A glutamate on a strand, surrounded by arginines and amides from the antibody, is the most distinctive residue of this site. It belongs to a putative periplasmic or secreted bacterial lipoprotein, and the binder is an antibody Fv. All structures and binding outcomes here are computed predictions, with nothing measured at the bench.

Target sequence: MPKRYTSRELIKLAEEYGWELVSVKGDHHNFKHQESRFVVTIVHPQKDVPIGRAVNTVKKIKLEVK

Starting design: VH: QVQLQESGPGLVKPSETLSLTCTVSGGSISSKYRFWGWIRQPPGKGLEWIGSISHRGRTYYNPSLKSRVTISVDTSKNQFSLKMNSMTAADTAVYYCARQQAIVSEDENVIKSFYINYWGQGTLVTVSS VL: QSALTQPPSVSGAPGQRVAISCTGSSADILNGDFIHWYQQLPRTAPKLLIYGNYIWSSGVPDRFSGSQSGTSASLVITGLQPEDEADYFCQSFEIKDFVNVFGTGTKVTVL

Predicted complex (target, then binder):
Amino acid sequence: MPKRYTSRELIKLAEEYGWELVSVKGDHHNFKHQESRFVVTIVHPQKDVPIGRAVNTVKKIKLEVK
Amino acid sequence: QVQLQESGPGLVKPSETLSLTCTVSGGSISSKYRFWGWIRQPPGKGLEWIGSISHRGRTYYNPSLKSRVTISVDTSKNQFSLKMNSMTAADTAVYYCARQQAIVSEDENVIKSFYINYWGQGTLVTVSS
Amino acid sequence: QSALTQPPSVSGAPGQRVAISCTGSSADILNGDFIHWYQQLPRTAPKLLIYGNYIWSSGVPDRFSGSQSGTSASLVITGLQPEDEADYFCQSFEIKDFVNVFGTGTKVTVL
Repeated sequence: MPKRYTSRELIKLAEEYGWELVSVKGDHHNFKHQESRFVVTIVHPQKDVPIGRAVNTVKKIKLEVK
Repeated sequence: QVQLQESGPGLVKPSETLSLTCTVSGGSISSKYRFWGWIRQPPGKGLEWIGSISHRGRTYYNPSLKSRVTISVDTSKNQFSLKMNSMTAADTAVYYCARQQAIVSEDENVIKSFYINYWGQGTLVTVSS
Repeated sequence: QSALTQPPSVSGAPGQRVAISCTGSSADILNGDFIHWYQQLPRTAPKLLIYGNYIWSSGVPDRFSGSQSGTSASLVITGLQPEDEADYFCQSFEIKDFVNVFGTGTKVTVL
């Protein structure tokens, strides 16, 4: 079973990898990184992020998607 | 990892000009969404924003200090600087350089806020004869 | 005339809950705006603690939390620890005049 994430855990991971908050719309928190073309959007608060979204978000945070 | 280091004199005579430089390492000063700021703190007192310079070189100043403050950037040295004219004893403070991260509107046309995610160590500037 | 007012001091015993208010004037930018919080340990530079009202900066313990409502924001420390003894500052941004505004500061004392 893939690891399940809370939104707090995803935000913590994003900050550890150097992502910075650049905008917020409602509960959608948008992060950018200088070495990535992607925007990482994290809905916060969210106790249980859907597994598919979490897996894709983690890959972007870790710079494993080009 | 971004690091900020203030440098400059710790003692300034009344009426003279303060000149401080902040050296940025671990990241480019020209980075998008980033502003470079100066904040001061008189001993035992609160924080006061002095001014900031954008990644494109545009300057913004605290209205109470604007007439005697100049902030500039030297991208070739990865540095930004503060000059403050006509120093008085009331200007005695710890001076911090800082990196500010902008929070913008969805269309990126409006800056909604800034937070300071990196601070220099601070340098005490004393104004005394 | 933007201002952010904080209580000068709050105190609590280890393990207790303390709250620090940050209140703007009626003309203040707090309503709908972002409040950020900084911790300043004795004889050190401030460091970012909470940004965007309630988002933790890297390395910040879960016992810190932030909230914002109307013209007021709050920083809460649950399970107070001796190392939390510090000065705490809120900060906002006045969009119209491009002014960074710091709160008056709160000293937290751990008894």

Numbering runs sequentially along each chain. The binder's residues are marked heavy or light, and all others are the target's. The glutamate is Glu20, which initially forms salt bridges with heavy Arg34 and heavy Arg99. Each candidate makes one swap in the baseline, the best design so far.

## Heavy Ser31→Tyr

Heavy Ser31, in CDR-H1, hydrogen-bonds to Gln34 in a target loop. With tyrosine here, the predicted hold on the target tightens greatly, and this candidate becomes the baseline. The ring lies against Gln34, displacing the packing of heavy Arg34. New hydrogen bonds join the heavy Ser30 backbone to Gln34 and heavy Gln101 to the Leu21 backbone. A broad aromatic face probably seats this loop better than a small hydroxyl does.

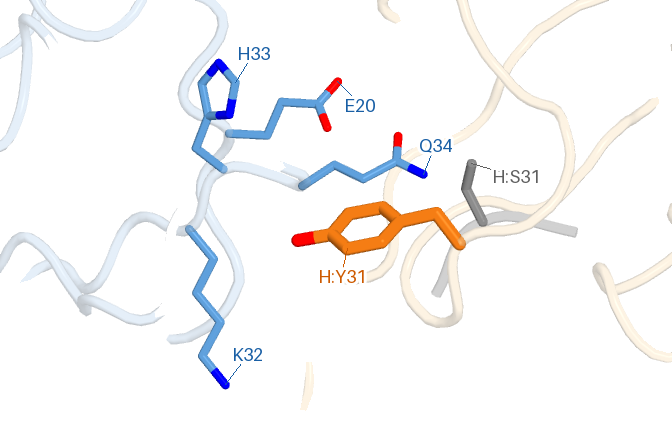
Heavy Ser31→Tyr near Glu20, Lys32, His33 and Gln34, with the old side chain gray, the new one orange and target residues blue. Here and below, any dashes link polar atoms that lie close in one sampled model; the description keeps to bonds found in a majority of the models.

## Light Tyr51→Ser

Light Tyr51, a framework residue, hydrogen-bonds to Glu15 and rests against both Glu15 and Leu21. The change to serine badly hurts predicted binding. Serine makes no lasting target contact, and heavy Tyr115 also stops packing against Leu21. Although the hydroxyl remains, the ring seems necessary to bridge the target's helix and strand.

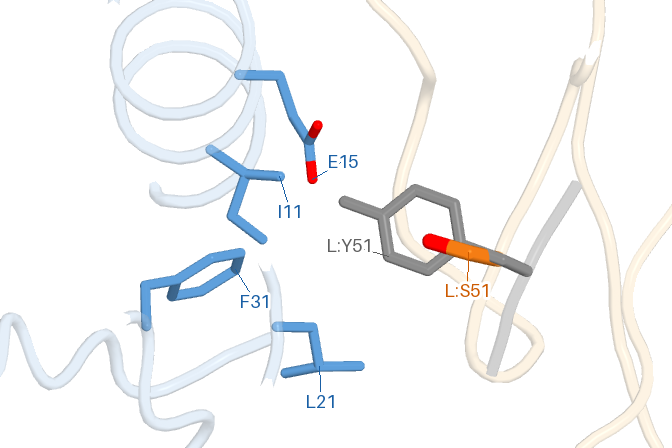
Light Tyr51→Ser with Ile11, Glu15, Leu21 and Phe31.

## Heavy Val104→Ala

Heavy Val104, in CDR-H3, pairs with Val22 through a hydrogen bond between backbones. Modelled in complex, the alanine variant is seemingly a much weaker binder. That bond survives, so the contacts explain little. Valine's preference for an extended backbone may help hold the loop in its pairing shape.

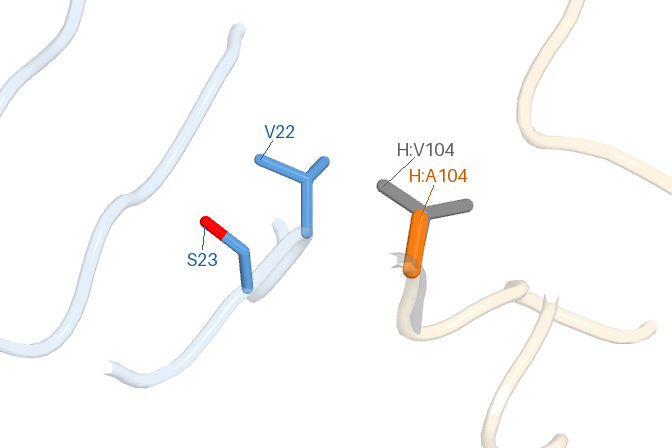
Heavy Val104→Ala beside Val22 and Ser23.

## Heavy Ser30→Ile

Heavy Ser30, in CDR-H1, reaches Gln34 through its backbone. The isoleucine swap is worth a look because it hardly moves predicted binding, and the baseline stays. The hydrogen bond persists, which suggests that the main chain does the work here.

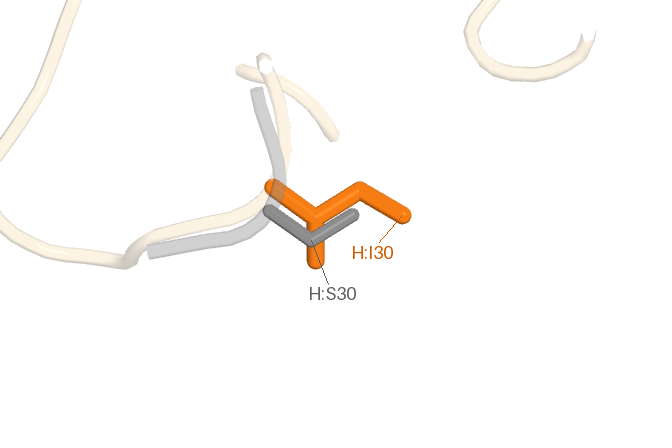
Heavy Ser30→Ile, with no target residue near enough to draw.

## Heavy Glu106→Met

Heavy Glu106, in CDR-H3, lies along Lys25 and forms a salt bridge with it. If methionine takes its place, binding is expected to go down. Methionine still touches the lysine but cannot pair with its charge, the likely reason for the drop.

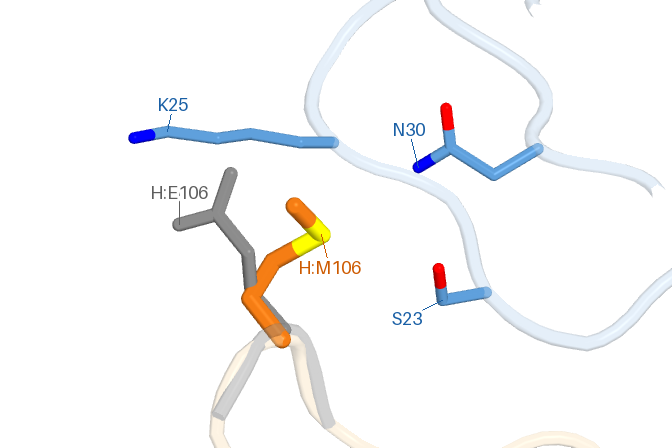
Heavy Glu106→Met with Ser23, Lys25 and Asn30.

## Heavy Ile103→Leu

Heavy Ile103, in CDR-H3, makes a hydrophobic contact with Leu21. With leucine, the modelled hold is essentially unchanged, and the swap is not kept. Leucine reaches both Leu21 and Val22, while Leu21 loses its hydrogen bond to heavy Gln101 and its packing with heavy Tyr115. Gains and losses may cancel.

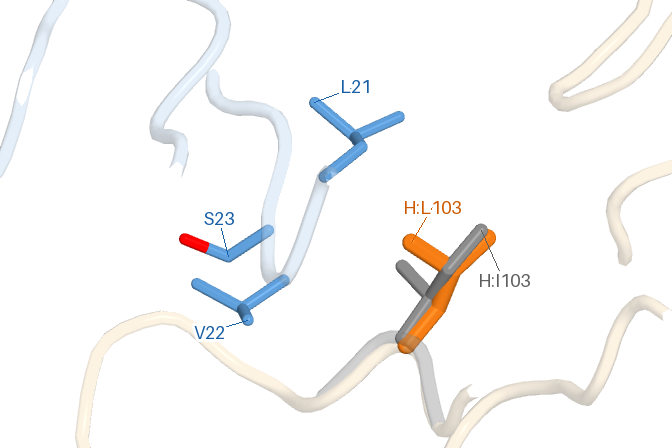
Heavy Ile103→Leu alongside Leu21, Val22 and Ser23.

## Heavy Ser28→Thr

Heavy Ser28, in CDR-H1, only grazes Gln34. The change to threonine is about neutral for predicted binding, so the baseline stands. Threonine does hydrogen-bond to Gln34, but a bond at the rim probably gains little over one to water.

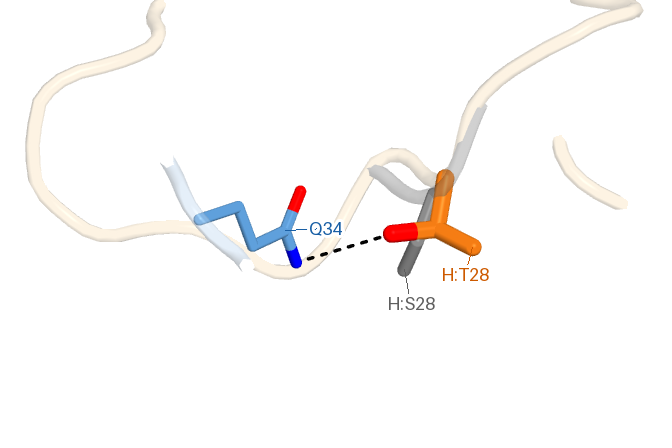
Heavy Ser28→Thr near Gln34.

## Heavy Tyr33→Arg

Heavy Tyr33, in CDR-H1, covers Val22 and Lys32 and hydrogen-bonds to the lysine. The arginine variant appears in the model to be a far weaker binder. It still lies against Lys32, but loses the hydrogen bond and the Val22 contact, and brings like charges together. Both repulsion and the missing ring could contribute.

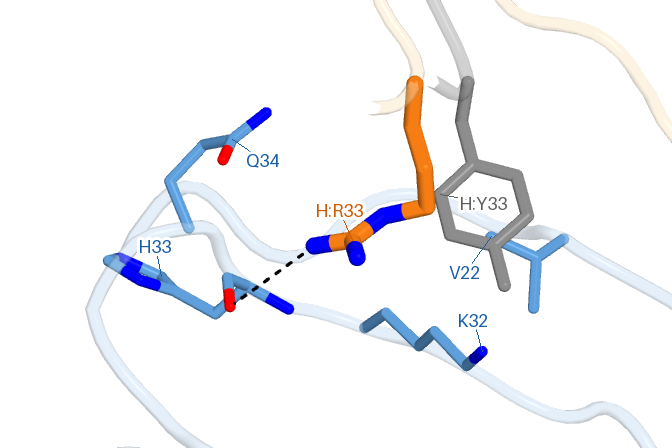
Heavy Tyr33→Arg with Val22, Lys32, His33 and Gln34.

## Heavy Gln101→Leu

Heavy Gln101, in CDR-H3, sits against Glu20 and hydrogen-bonds to the Leu21 backbone. Leucine deserves attention here because it severely impairs predicted binding. It still touches Glu20 but cannot make the hydrogen bond, and heavy Tyr33 lets go of Lys32. A nonpolar group probably sits poorly beside a carboxylate and an exposed strand backbone.

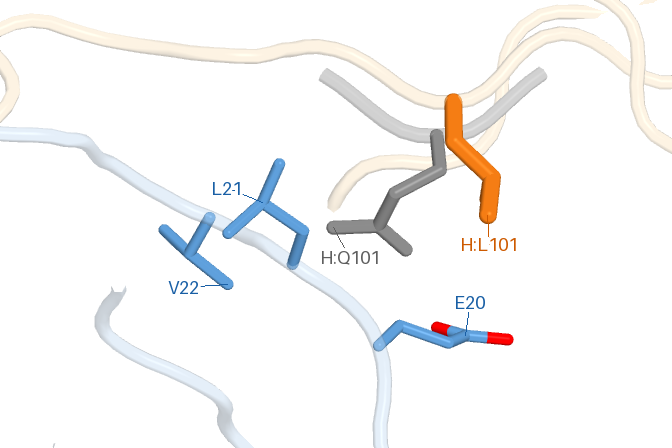
Heavy Gln101→Leu beside Glu20, Leu21 and Val22.

## Heavy Tyr33→Gln

This candidate replaces the tyrosine over Val22 and Lys32 with an uncharged amide. If the swap is applied, binding is expected to fall steeply. Glutamine merely brushes Lys32 and misses Val22. Since a neutral replacement also fares badly, loss of the tyrosine seems costly even without charge repulsion.

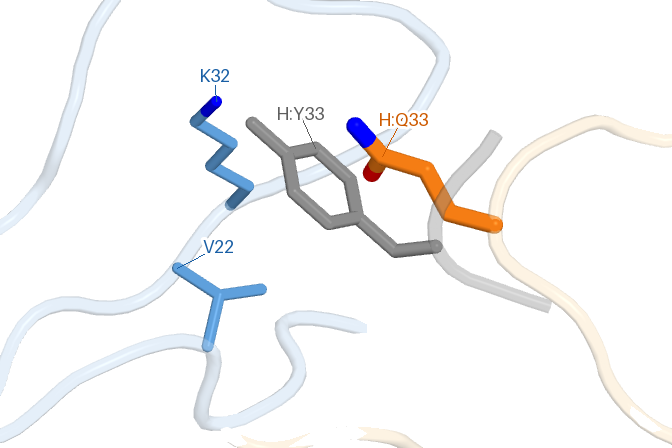
Heavy Tyr33→Gln with Val22 and Lys32.

## Heavy Ile103→Val

Here the isoleucine resting on Leu21 is shortened by one carbon. With valine, the computed hold stays much the same, and the baseline is retained. Valine makes only glancing contact with Leu21, Val22 and Ser23. Together with the leucine result, this suggests that a close fit matters little among these aliphatic residues.

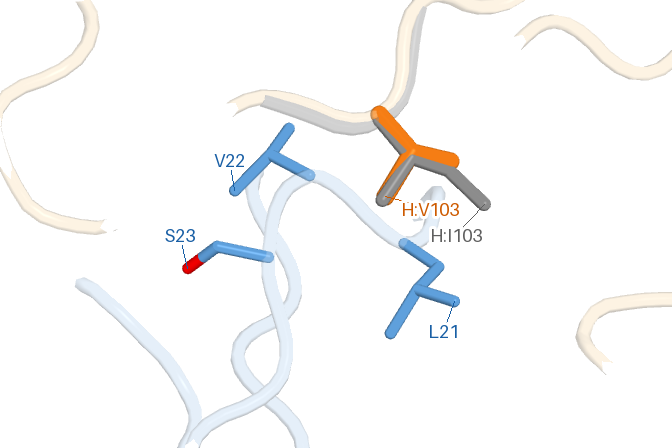
Heavy Ile103→Val alongside Leu21, Val22 and Ser23.

## Heavy Ser105→Pro

Heavy Ser105, in CDR-H3, has no persistent contact with the target. The change to proline greatly hurts predicted binding. The model cannot place this candidate with confidence, so its contacts offer no explanation. Proline restricts the backbone and removes an amide hydrogen, which may distort the pairing at neighbouring heavy Val104.

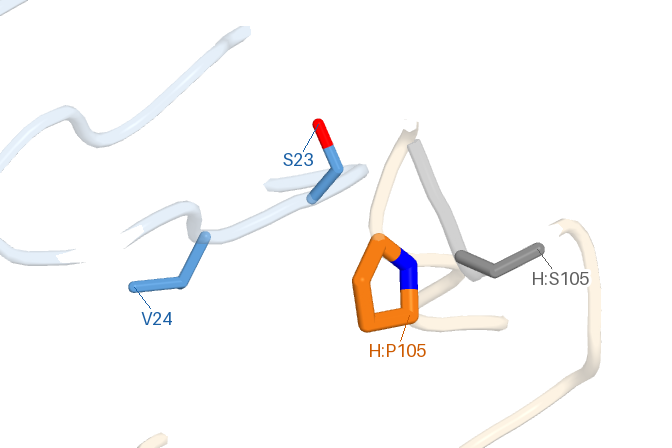
Heavy Ser105→Pro near Ser23 and Val24.

## Heavy Tyr31→Ala

Heavy Tyr31, carried in the baseline, lays its ring against Gln34. The modelled alanine variant is seemingly a much weaker binder. Alanine still touches Gln34, but heavy Ser30 and heavy Arg34 lose their hydrogen bonds to it, although the heavy Lys32 backbone gains one. With serine and alanine both well behind tyrosine, the size of the contacting surface probably matters.

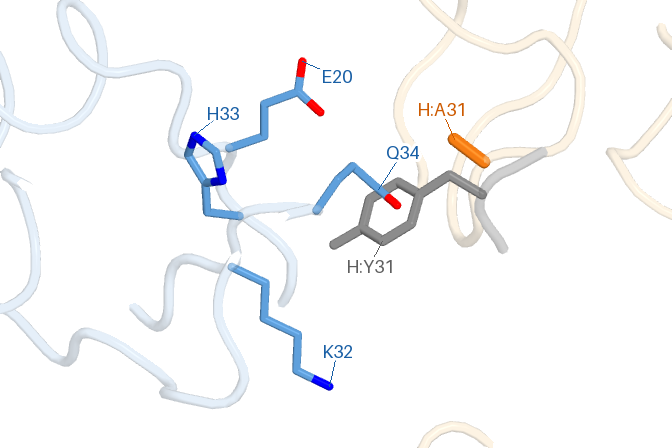
Heavy Tyr31→Ala with Glu20, Lys32, His33 and Gln34.

## Heavy Tyr115→Arg

Heavy Tyr115, in CDR-H3, packs against Leu21 and hydrogen-bonds to its backbone. Arginine is informative here because it impairs predicted binding. It keeps the hydrogen bond but not the packing, and heavy Ile103 and heavy Gln101 also lose their contacts with Leu21. A charged side chain seems a poor cover for this leucine.

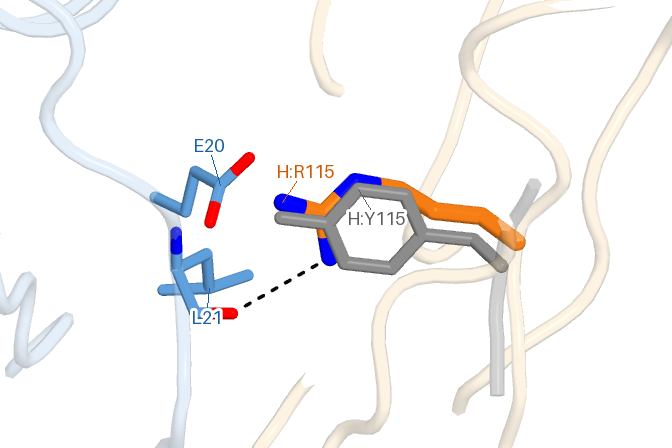
Heavy Tyr115→Arg beside Glu20 and Leu21.

## Heavy Asn117→Arg

Heavy Asn117, in CDR-H3, hydrogen-bonds to Glu20. If arginine is placed here, binding is predicted to go up, and this candidate becomes the baseline. Arginine packs against both Glu15 and Glu20 and forms salt bridges with them. Heavy Arg99 and heavy Tyr115 also close in on Glu20, while heavy Arg34 gives up its salt bridge and heavy Gln101 its bond to Leu21. A long, positive side chain spanning the glutamates probably outweighs those losses.

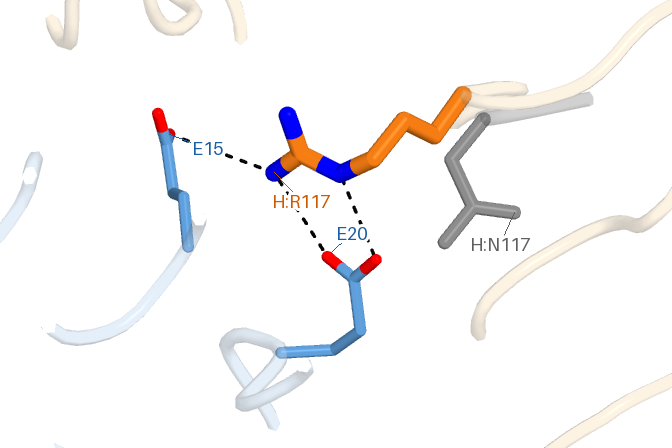
Heavy Asn117→Arg with Glu15 and Glu20.

## The resulting design

The best design carries heavy Ser31→Tyr/Asn117→Arg and an unchanged light chain. Its modelled interface is confident, and it is predicted to bind far better than the starting design.

Final design: VH: QVQLQESGPGLVKPSETLSLTCTVSGGSISYKYRFWGWIRQPPGKGLEWIGSISHRGRTYYNPSLKSRVTISVDTSKNQFSLKMNSMTAADTAVYYCARQQAIVSEDENVIKSFYIRYWGQGTLVTVSS VL: QSALTQPPSVSGAPGQRVAISCTGSSADILNGDFIHWYQQLPRTAPKLLIYGNYIWSSGVPDRFSGSQSGTSASLVITGLQPEDEADYFCQSFEIKDFVNVFGTGTKVTVL

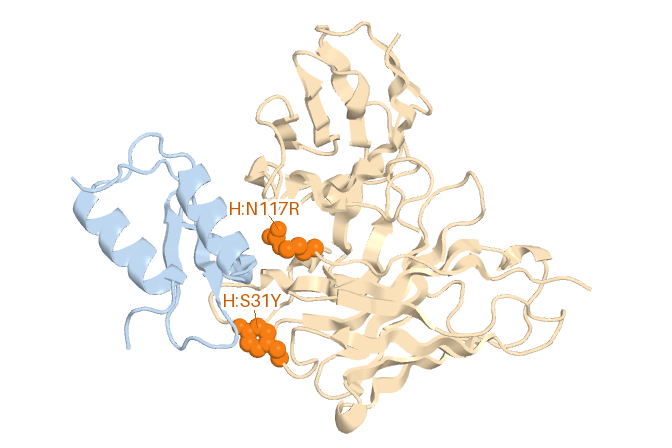
The whole final complex, with the target pale blue, the binder pale orange and the side chains that differ from the start as orange spheres.

## What the target wants

The predictions favor tyrosines at heavy 31 against Gln34, at heavy 33 over Val22 and Lys32, and at heavy 115 and light 51 around Leu21. They favor complementary charge, with arginine at heavy 117 between Glu15 and Glu20 and glutamate at heavy 106 facing Lys25. Along the target strand, they prefer polar glutamine at heavy 101 and valine at heavy 104. Heavy 28, 30 and 103 tolerate the swaps tried, without benefit.

They disfavor shrinking the tyrosines or heavy Val104, placing arginine at heavy 33 or 115, making heavy 101 or 106 nonpolar, and putting proline at heavy 105, beside the backbone pairing with Val22.